# Designing a minibinder for a Leptospira OmpA-like domain

The target was an OmpA-like domain-containing protein from Leptospira.

Target sequence: MIFENPYQKTEKQTDVTSFTIYFAKKSNLIPKPDLVRLQTVADFLNRNRNYEIHIDAHAVEGKNNEENIMISEKRSLEVERFLLIHFVEPNQIRRLFYGNTKSPNQTKEHEALNRRVEIQLHPMN

Starting binder: MSERVLRHFLAYLRAFRAARGRPPPVSEETARRLFERVRELMRRLAGEDPARIWEAINREIGRALDALD

Predicted complex (target, then binder):
């Protein structure tokens, strides 16, 4: 399968170069559609060792800041684990987790939008 | 199995156990055997729903690592 150049700029791009995975409350279980997307990402990274993936995880539904950090870390680790099992090199993975510190609207009505991991592909350098 | 693949898989298994608070480290021989079992599972389930394959892999790894304790 030929993967399109993920960094060719267009104004409206639907691809796997930038997307968000949303999680159920206090869960790190990756939804089925996102597992499909992550398989495509892994294939791309295996064919392009000069690209890296940025994983940025968030959680706001914990009882305190420590729990939010723990939940966001578990979300980031689950994505990383999937990639490693699909043979992505460790040096292609930039994993960060933020608890609730990078989620500007933390009202209960917006909680589902904040239970997330943000995925971006970037060339190295 | 190549050295690069083994190191990759070892790093994963060690992270998995560390996240569960389980010492000691996973041995290289254990990682090789488990990797072979995961590959066989992926082959047997080829064409199945990706989510079902991922669940099966997770069960296999979890069961194998729990048996070390």
């Amino acid at each position: 399968m030929i993967f399109e150049n993920p960094y060719q700029k267009t104004e409206k791009q639907t691809d796997v170069t930038s997307f968000t995975i949303y999680f159920a409350k206090k869960s790190n279980l990756i939804p089925k559609p996102d597992l499909v997307r992550l398989q495509t990402v892994a294939d791309f990274l295996n064919r392009n060792r000069n690209y890296e993936i940025h994983i940025d995880a968030h959680a706001v539904e914990g009882k305190n800041n420590e729990e939010n950090i723990m939940i966001s870390e578990k979300r980031s680790l689950e994505v990383e684990r999937f990639l490693l099992i699909h043979f992505v090199e460790p040096n292609q993975i930039r994993r960060l987790f933020y608890g609730n510190t990078k989620s500007p609207n933390q009202t209960k009505e917006h909680e589902a939008l904040n239970r997330r991991v943000e995925i971006q592909l970037h060339p190295m350098n | 199995m190549s050295e690069r693949v083994l190191r990759h898989f070892l790093a994963y298994l060690r992270a998995f156990r560390a996240a569960r608070g389980r010492p000691p480290p996973v041995s290289e021989e254990t990682a090789r055997r488990l990797f072979e079992r995961v590959r066989e599972l992926m082959r047997r389930l080829a064409g199945e729903d990706p989510a079902r394959i991922w669940e099966a892999i997770n069960r296999e790894i979890g069961r194998a690592l729990d048996a070390l304790d």

All structures and outcomes described here were computed, and none was measured in an experiment.

## Around the target's R81 and I85

The first trial combined V5A and F16Y in the binder's first helix, leaving the interface plausibly as stable as before. A5 gave up a marginal contact with the target's F87, while Y16 rested against the target's R81 just as F16 had. The starting binder remained the working design.

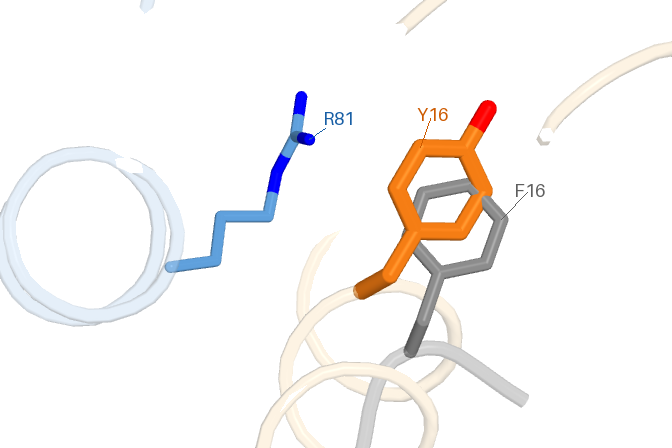
F16Y beside the target's R81, with the old side chain in gray, the new one in orange and target residues in blue. Throughout, dashed lines are the polar contacts of just the one model drawn; some don't hold up in repeat predictions, and the text doesn't count them.

With Y12N and N58D, binding was expected to decrease relative to the working design. The binder's Y12 had lain against the target's R81, L84 and I85, and N58, on helix 3, had hydrogen-bonded to R81. The variant could not be placed reliably, so its contacts were unknown, and it was dropped.

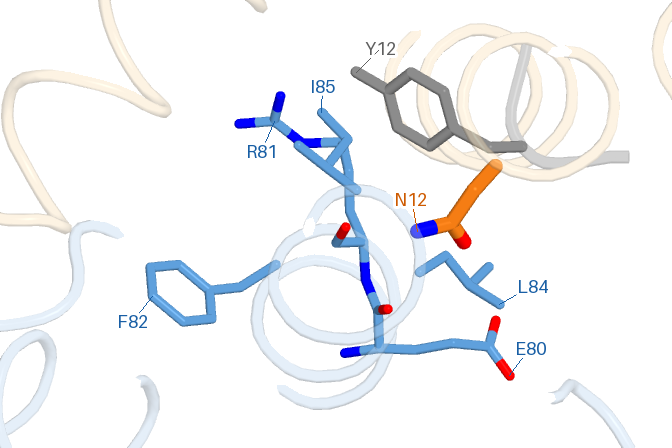
Y12N near the target's R81, L84 and I85, with the variant laid onto the earlier pose.

Edited by F35L and I57K, the binder was predicted to bind less strongly. Its F35, on helix 2, had touched the target's F87, and its I57, on helix 3, the target's I85. No dependable pose emerged, though a charged lysine would probably be a poor neighbor for isoleucine. Neither swap was kept.

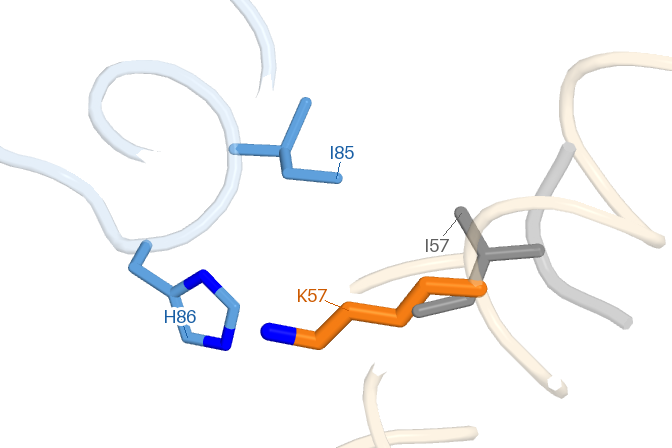
I57K near the target's I85 and H86.

## The target's L77 and the patch around its L35

After A18R and A19I on helix 1, the interface was plausibly more stable. Neither alanine had made lasting contact. Now R18 formed a salt bridge with the target's E73, and both new side chains reached its L77, although the binder's Y12 lost touch with L84. The longer side chains seemed to extend the interface, and both joined the working design.

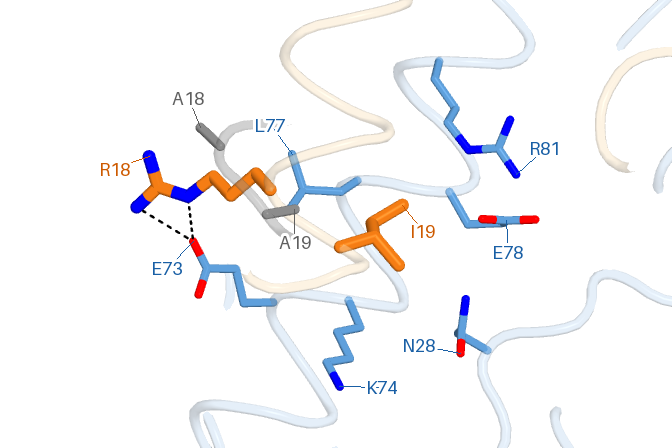
A18R and A19I with target residues including E73, K74, L77 and R81.

For D49W and N58E, binding was expected to fall sharply. The binder's D49, in the loop before helix 3, had formed a salt bridge with the target's K32, which tryptophan cannot do. Glutamate also replaced the asparagine that bonded to the target's R81. Without a trustworthy pose, the cause stayed uncertain, and the pair was discarded.

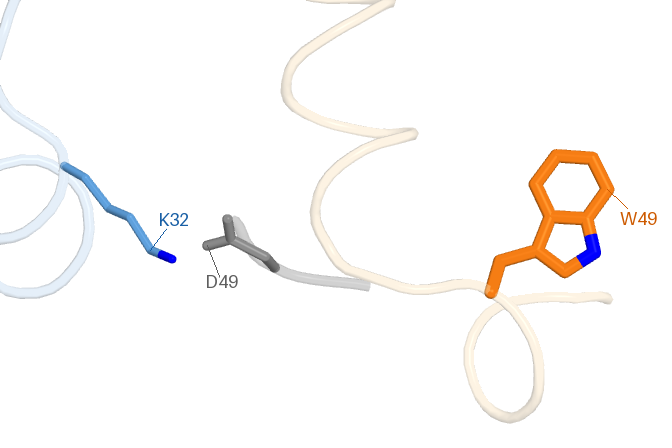
D49W beside the target's K32, with the variant laid onto the earlier pose.

Given F16S and P50I, the binder was predicted to bind much more strongly. P50, at the start of helix 3, had only grazed the target's Q39, whereas I50 nestled against L35, Q39 and F82, suggesting that it filled a largely hydrophobic patch. S16 traded aromatic packing on the target's R81 for a hydrogen bond, while Y12 lost its own bond to that arginine. The binder's W54 also gained a hydrogen bond to the target's E78. Both swaps were carried forward, their separate contributions unknown.

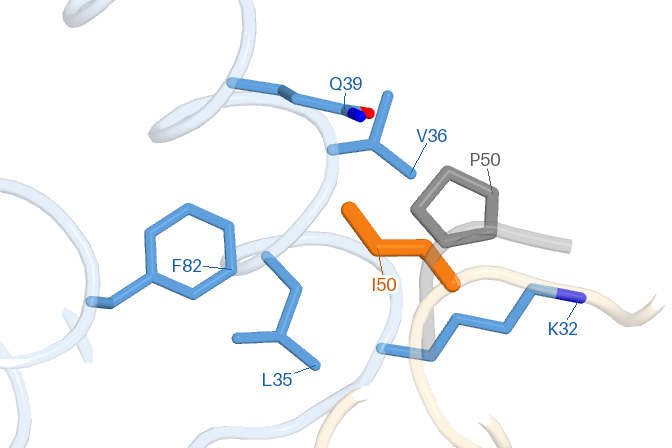
P50I among the target's K32, L35, V36, Q39 and F82.

## Helices 1 and 3 against the target's long helix

The interface after Y12G and N58D was plausibly far less stable. Glycine, which also tends to weaken helices, kept none of Y12's packing on the target's R81 and I85. D58 made a salt bridge with R81 but sat near the target's negatively charged E78, which may have offset the benefit. The pose shifted, and the working design stood.

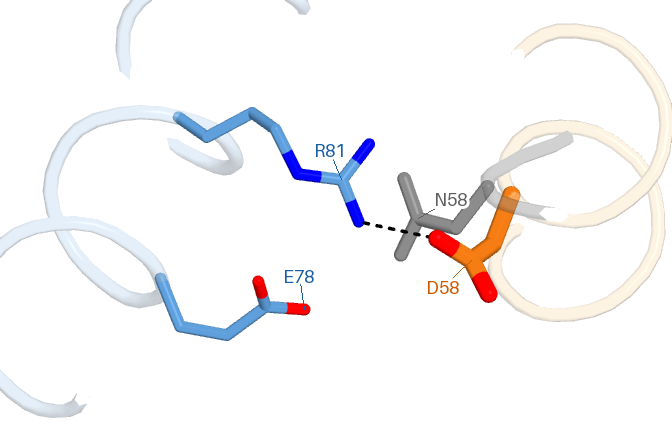
N58D with the target's E78 and R81.

Once Y12Q and I19T were introduced, binding was expected to drop steeply. Both put smaller, polar side chains where helix 1 had covered the target's L77, R81 and I85. Lost packing was a reasonable guess, but the model found no convincing placement. The variant was set aside.

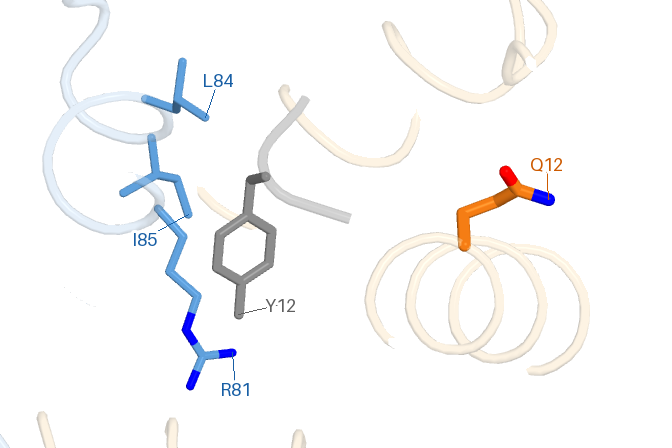
Y12Q near the target's R81, L84 and I85, with the variant laid onto the earlier pose.

With I19A and I50P restoring two starting residues, the binder was predicted to bind much less strongly. A19 merely brushed the target's K74 instead of covering L77 and R81, and P50 kept Q39 but lost L35 and F82. S16 was still present, so it was not enough to sustain the earlier gains. Both isoleucines stayed.

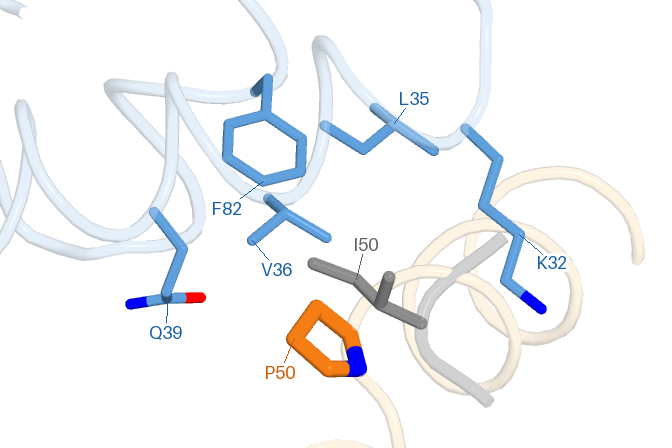
I50P among the target's K32, L35, V36, Q39 and F82.

R18Y and I57T left the interface plausibly much less stable. Y18 settled against the target's M70 rather than L77, and T57 exchanged a faint contact with its I85 for a faint one with R81. The binder's W54 lost its hydrogen bond to the target's E78. Removing R18's charge from near the target's R95 apparently did not compensate, and neither swap was adopted.

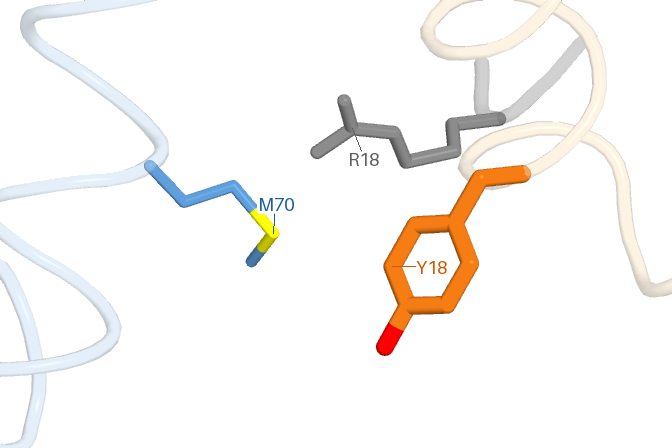
R18Y beside the target's M70, with the old binder laid onto the new pose.

## The target's N-terminus and its F87 loop

With R4L and M42L, binding was expected to increase. The binder's R4 had made a salt bridge with the target's E89 and hydrogen bonds to N46 and the F87 backbone, but lay near the like-charged R49. L4 instead packed against the target's P6 and F87. On helix 2, L42 reached the target's F3, where methionine had made no consistent contact. The binder's V38 and I53 also met the target's F3 and I2, respectively. This new hydrophobic contact may have outweighed the lost polar bonds, and both leucines entered the working design.

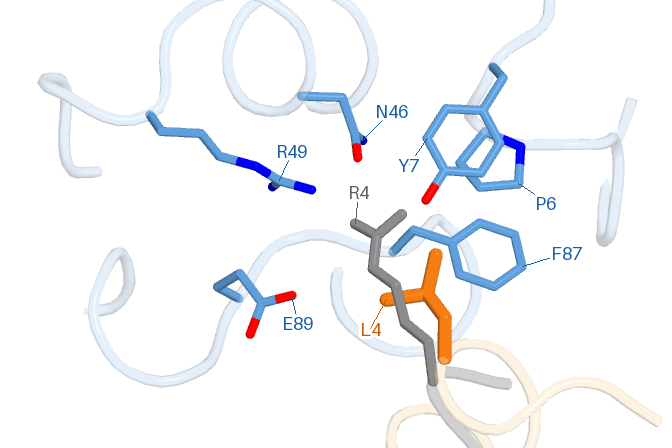
R4L with target residues including P6, N46, R49, F87 and E89.

Edited by L4F and L42I, the binder was predicted to bind far more weakly. Neither replacement held a contact where the leucines had met the target's P6, F87 and F3. The pose moved, breaking bonds from the binder's R7 and H8 to the target's E89. Both swaps were hydrophobic, so shape probably mattered too. The leucines were retained.

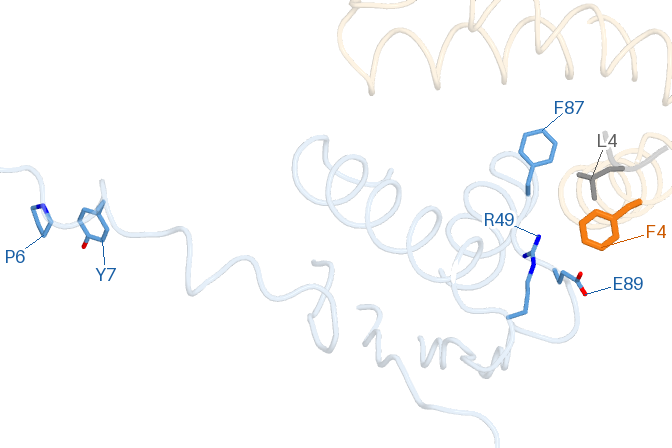
L4F near the target's P6, Y7, R49, F87 and E89.

The interface after H8L and F9L was plausibly far less stable. The binder's H8 had packed against the target's L84 and F87 while hydrogen-bonding to E89 and the backbone of F87 and V88. Its neighbor F9 had leaned on the target's I85. Leucine's side chain cannot make such hydrogen bonds, a possible explanation, though the pose was too uncertain to check. Both swaps were dropped.

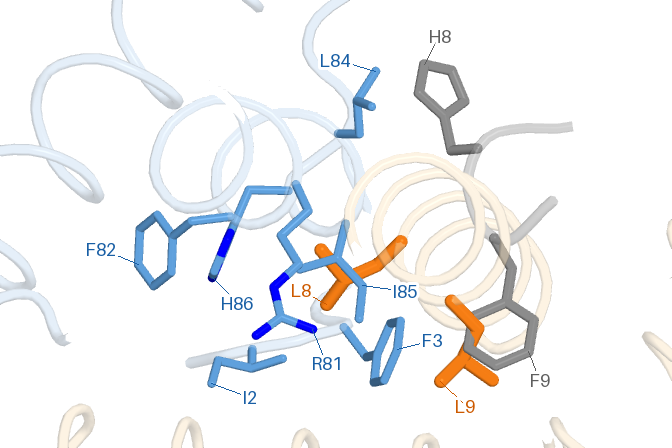
H8L and F9L near target residues including L84, I85 and H86, with the variant laid onto the earlier pose.

For V5I and I50V, binding was expected to decrease greatly. I5 still touched the target's F87, and V50 kept L35, Q39 and F82 while adding V36, so the local contacts did not explain the result. Elsewhere, the binder's L4 left the target's F87, and its V38 and L42 left F3. The working design was unchanged.

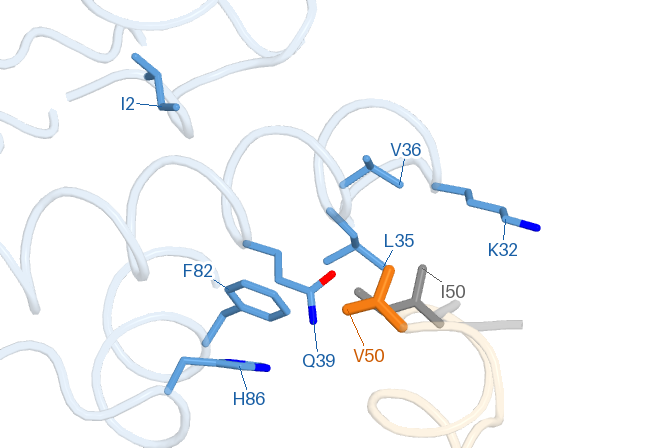
I50V among target residues including L35, V36, Q39 and F82.

## Along the binding face of helix 1

Carrying H8M and S16Q, the binder was predicted to bind much less strongly. It took a different pose, in which neither new residue engaged the target consistently. H8's bonds to the target's F87 loop and S16's bond to its R81 were gone, suggesting that one or both helped position helix 1. The pair was rejected.

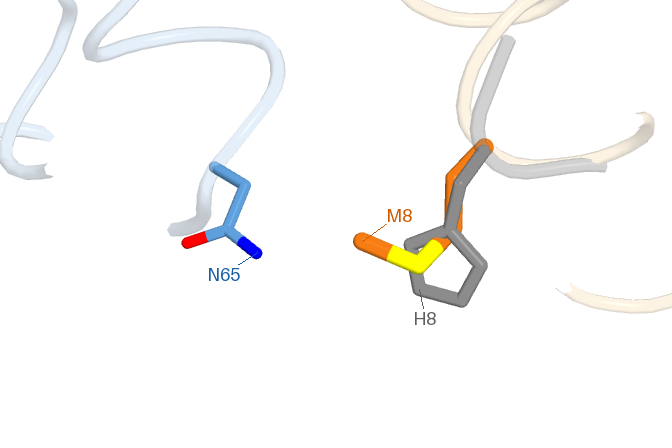
H8M near the target's N65, with the old binder laid onto the new pose.

After V5H and L42E, the interface was plausibly less stable. H5 kept valine's contact with the target's F87, but E42 lost F3, as might be expected of a charge facing a hydrophobic ring. The binder's L4 also slipped off F87, and its H8 lost the target's L84 and the bond to V88. Neither swap was kept.

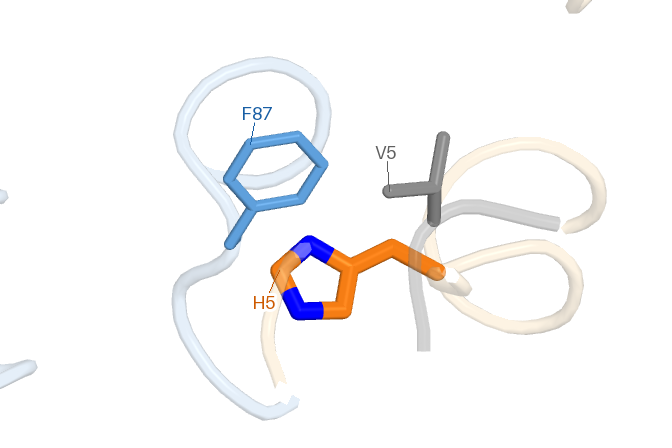
V5H beside the target's F87.

With Y12V and I19Y, binding was expected to fall substantially. V12 only skimmed the target's L84, no longer covering R81 and I85, and Y19 lost isoleucine's hold on L77 and R81. The pose shifted, pulling the binder's L4 and V5 off the target's F87. Moving the bulk along the helix apparently spoiled the fit, and the variant was discarded.

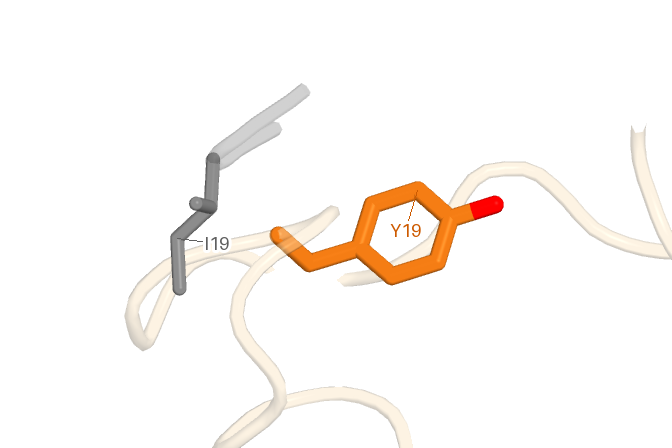
I19Y, with the old binder laid onto the new pose and no target residue close enough to draw.

Edited by R7Y and H8V, the binder was predicted to bind far less strongly. These swaps removed R7's salt bridge with the target's E89 and the histidine that bonded to the same loop. The loss of those polar links may have mattered, but no credible pose was available to show it. The working design stayed.

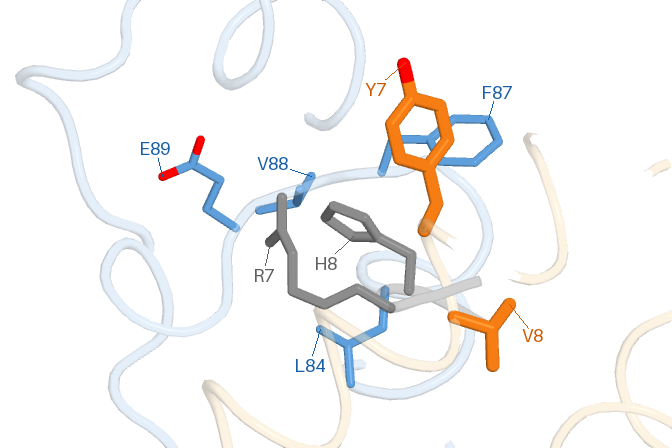
R7Y and H8V near the target's L84, F87, V88 and E89.

The interface after R7H and F35L was plausibly much less stable. The binder sat differently, and H7, shorter than arginine and mostly neutral, did not replace the salt bridge with the target's E89. Its F35 had by then lacked any persistent target contact, and the new leucine only grazed the target's I85, so any effect there may have been indirect. Both swaps were dropped.

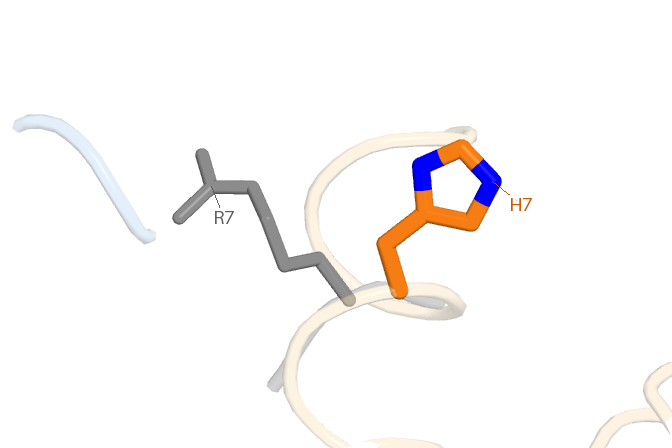
R7H, with the old binder laid onto the new pose and no target residue close enough to draw.

## What this target wants from a binder

The best design carried R4L, F16S, A18R, A19I, M42L and P50I. It had a confidently modelled interface and was predicted to bind far better than the starting binder.

Final binder: MSELVLRHFLAYLRASRRIRGRPPPVSEETARRLFERVRELLRRLAGEDIARIWEAINREIGRALDALD

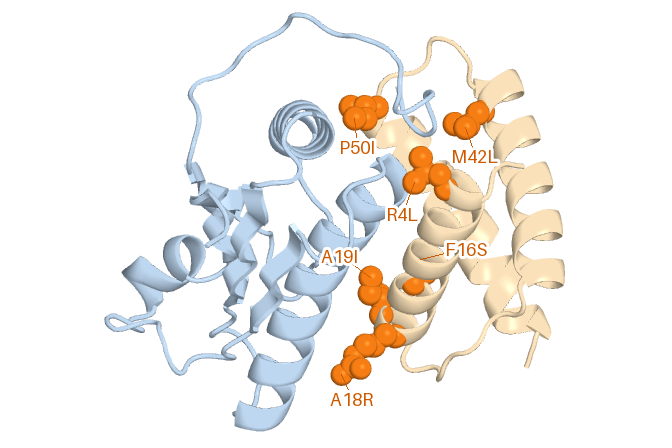
The final complex, with the target in pale blue, the binder in pale orange and side chains that differ from the start as orange spheres.

Because swaps came in pairs, preferences at single positions remain inferences. On helix 1, the predictions favor histidine at 8 and arginine at 7 for polar links to the target's F87 to E89 loop. They favor tyrosine at 12 over the target's R81 and I85, serine at 16 to bond with R81, and arginine at 18 and isoleucine at 19 to reach E73 and L77.

On helix 3, they favor isoleucine at 50 against the target's L35, Q39 and F82, and neutral asparagine at 58 beside R81. The binder's W54 spanned the target's L35, R81, F82 and I85, but was never varied. Leucines at binder positions 4 and 42 appear to suit the target's P6, F87 and F3.

The predictions argue against shrinking the binder's Y12, replacing H8 or R7, putting an acid at 42 or 58, and assuming that hydrophobic side chains are interchangeable. They favor close-fitting hydrophobic contacts at both ends of the site, with the polar links between them preserved.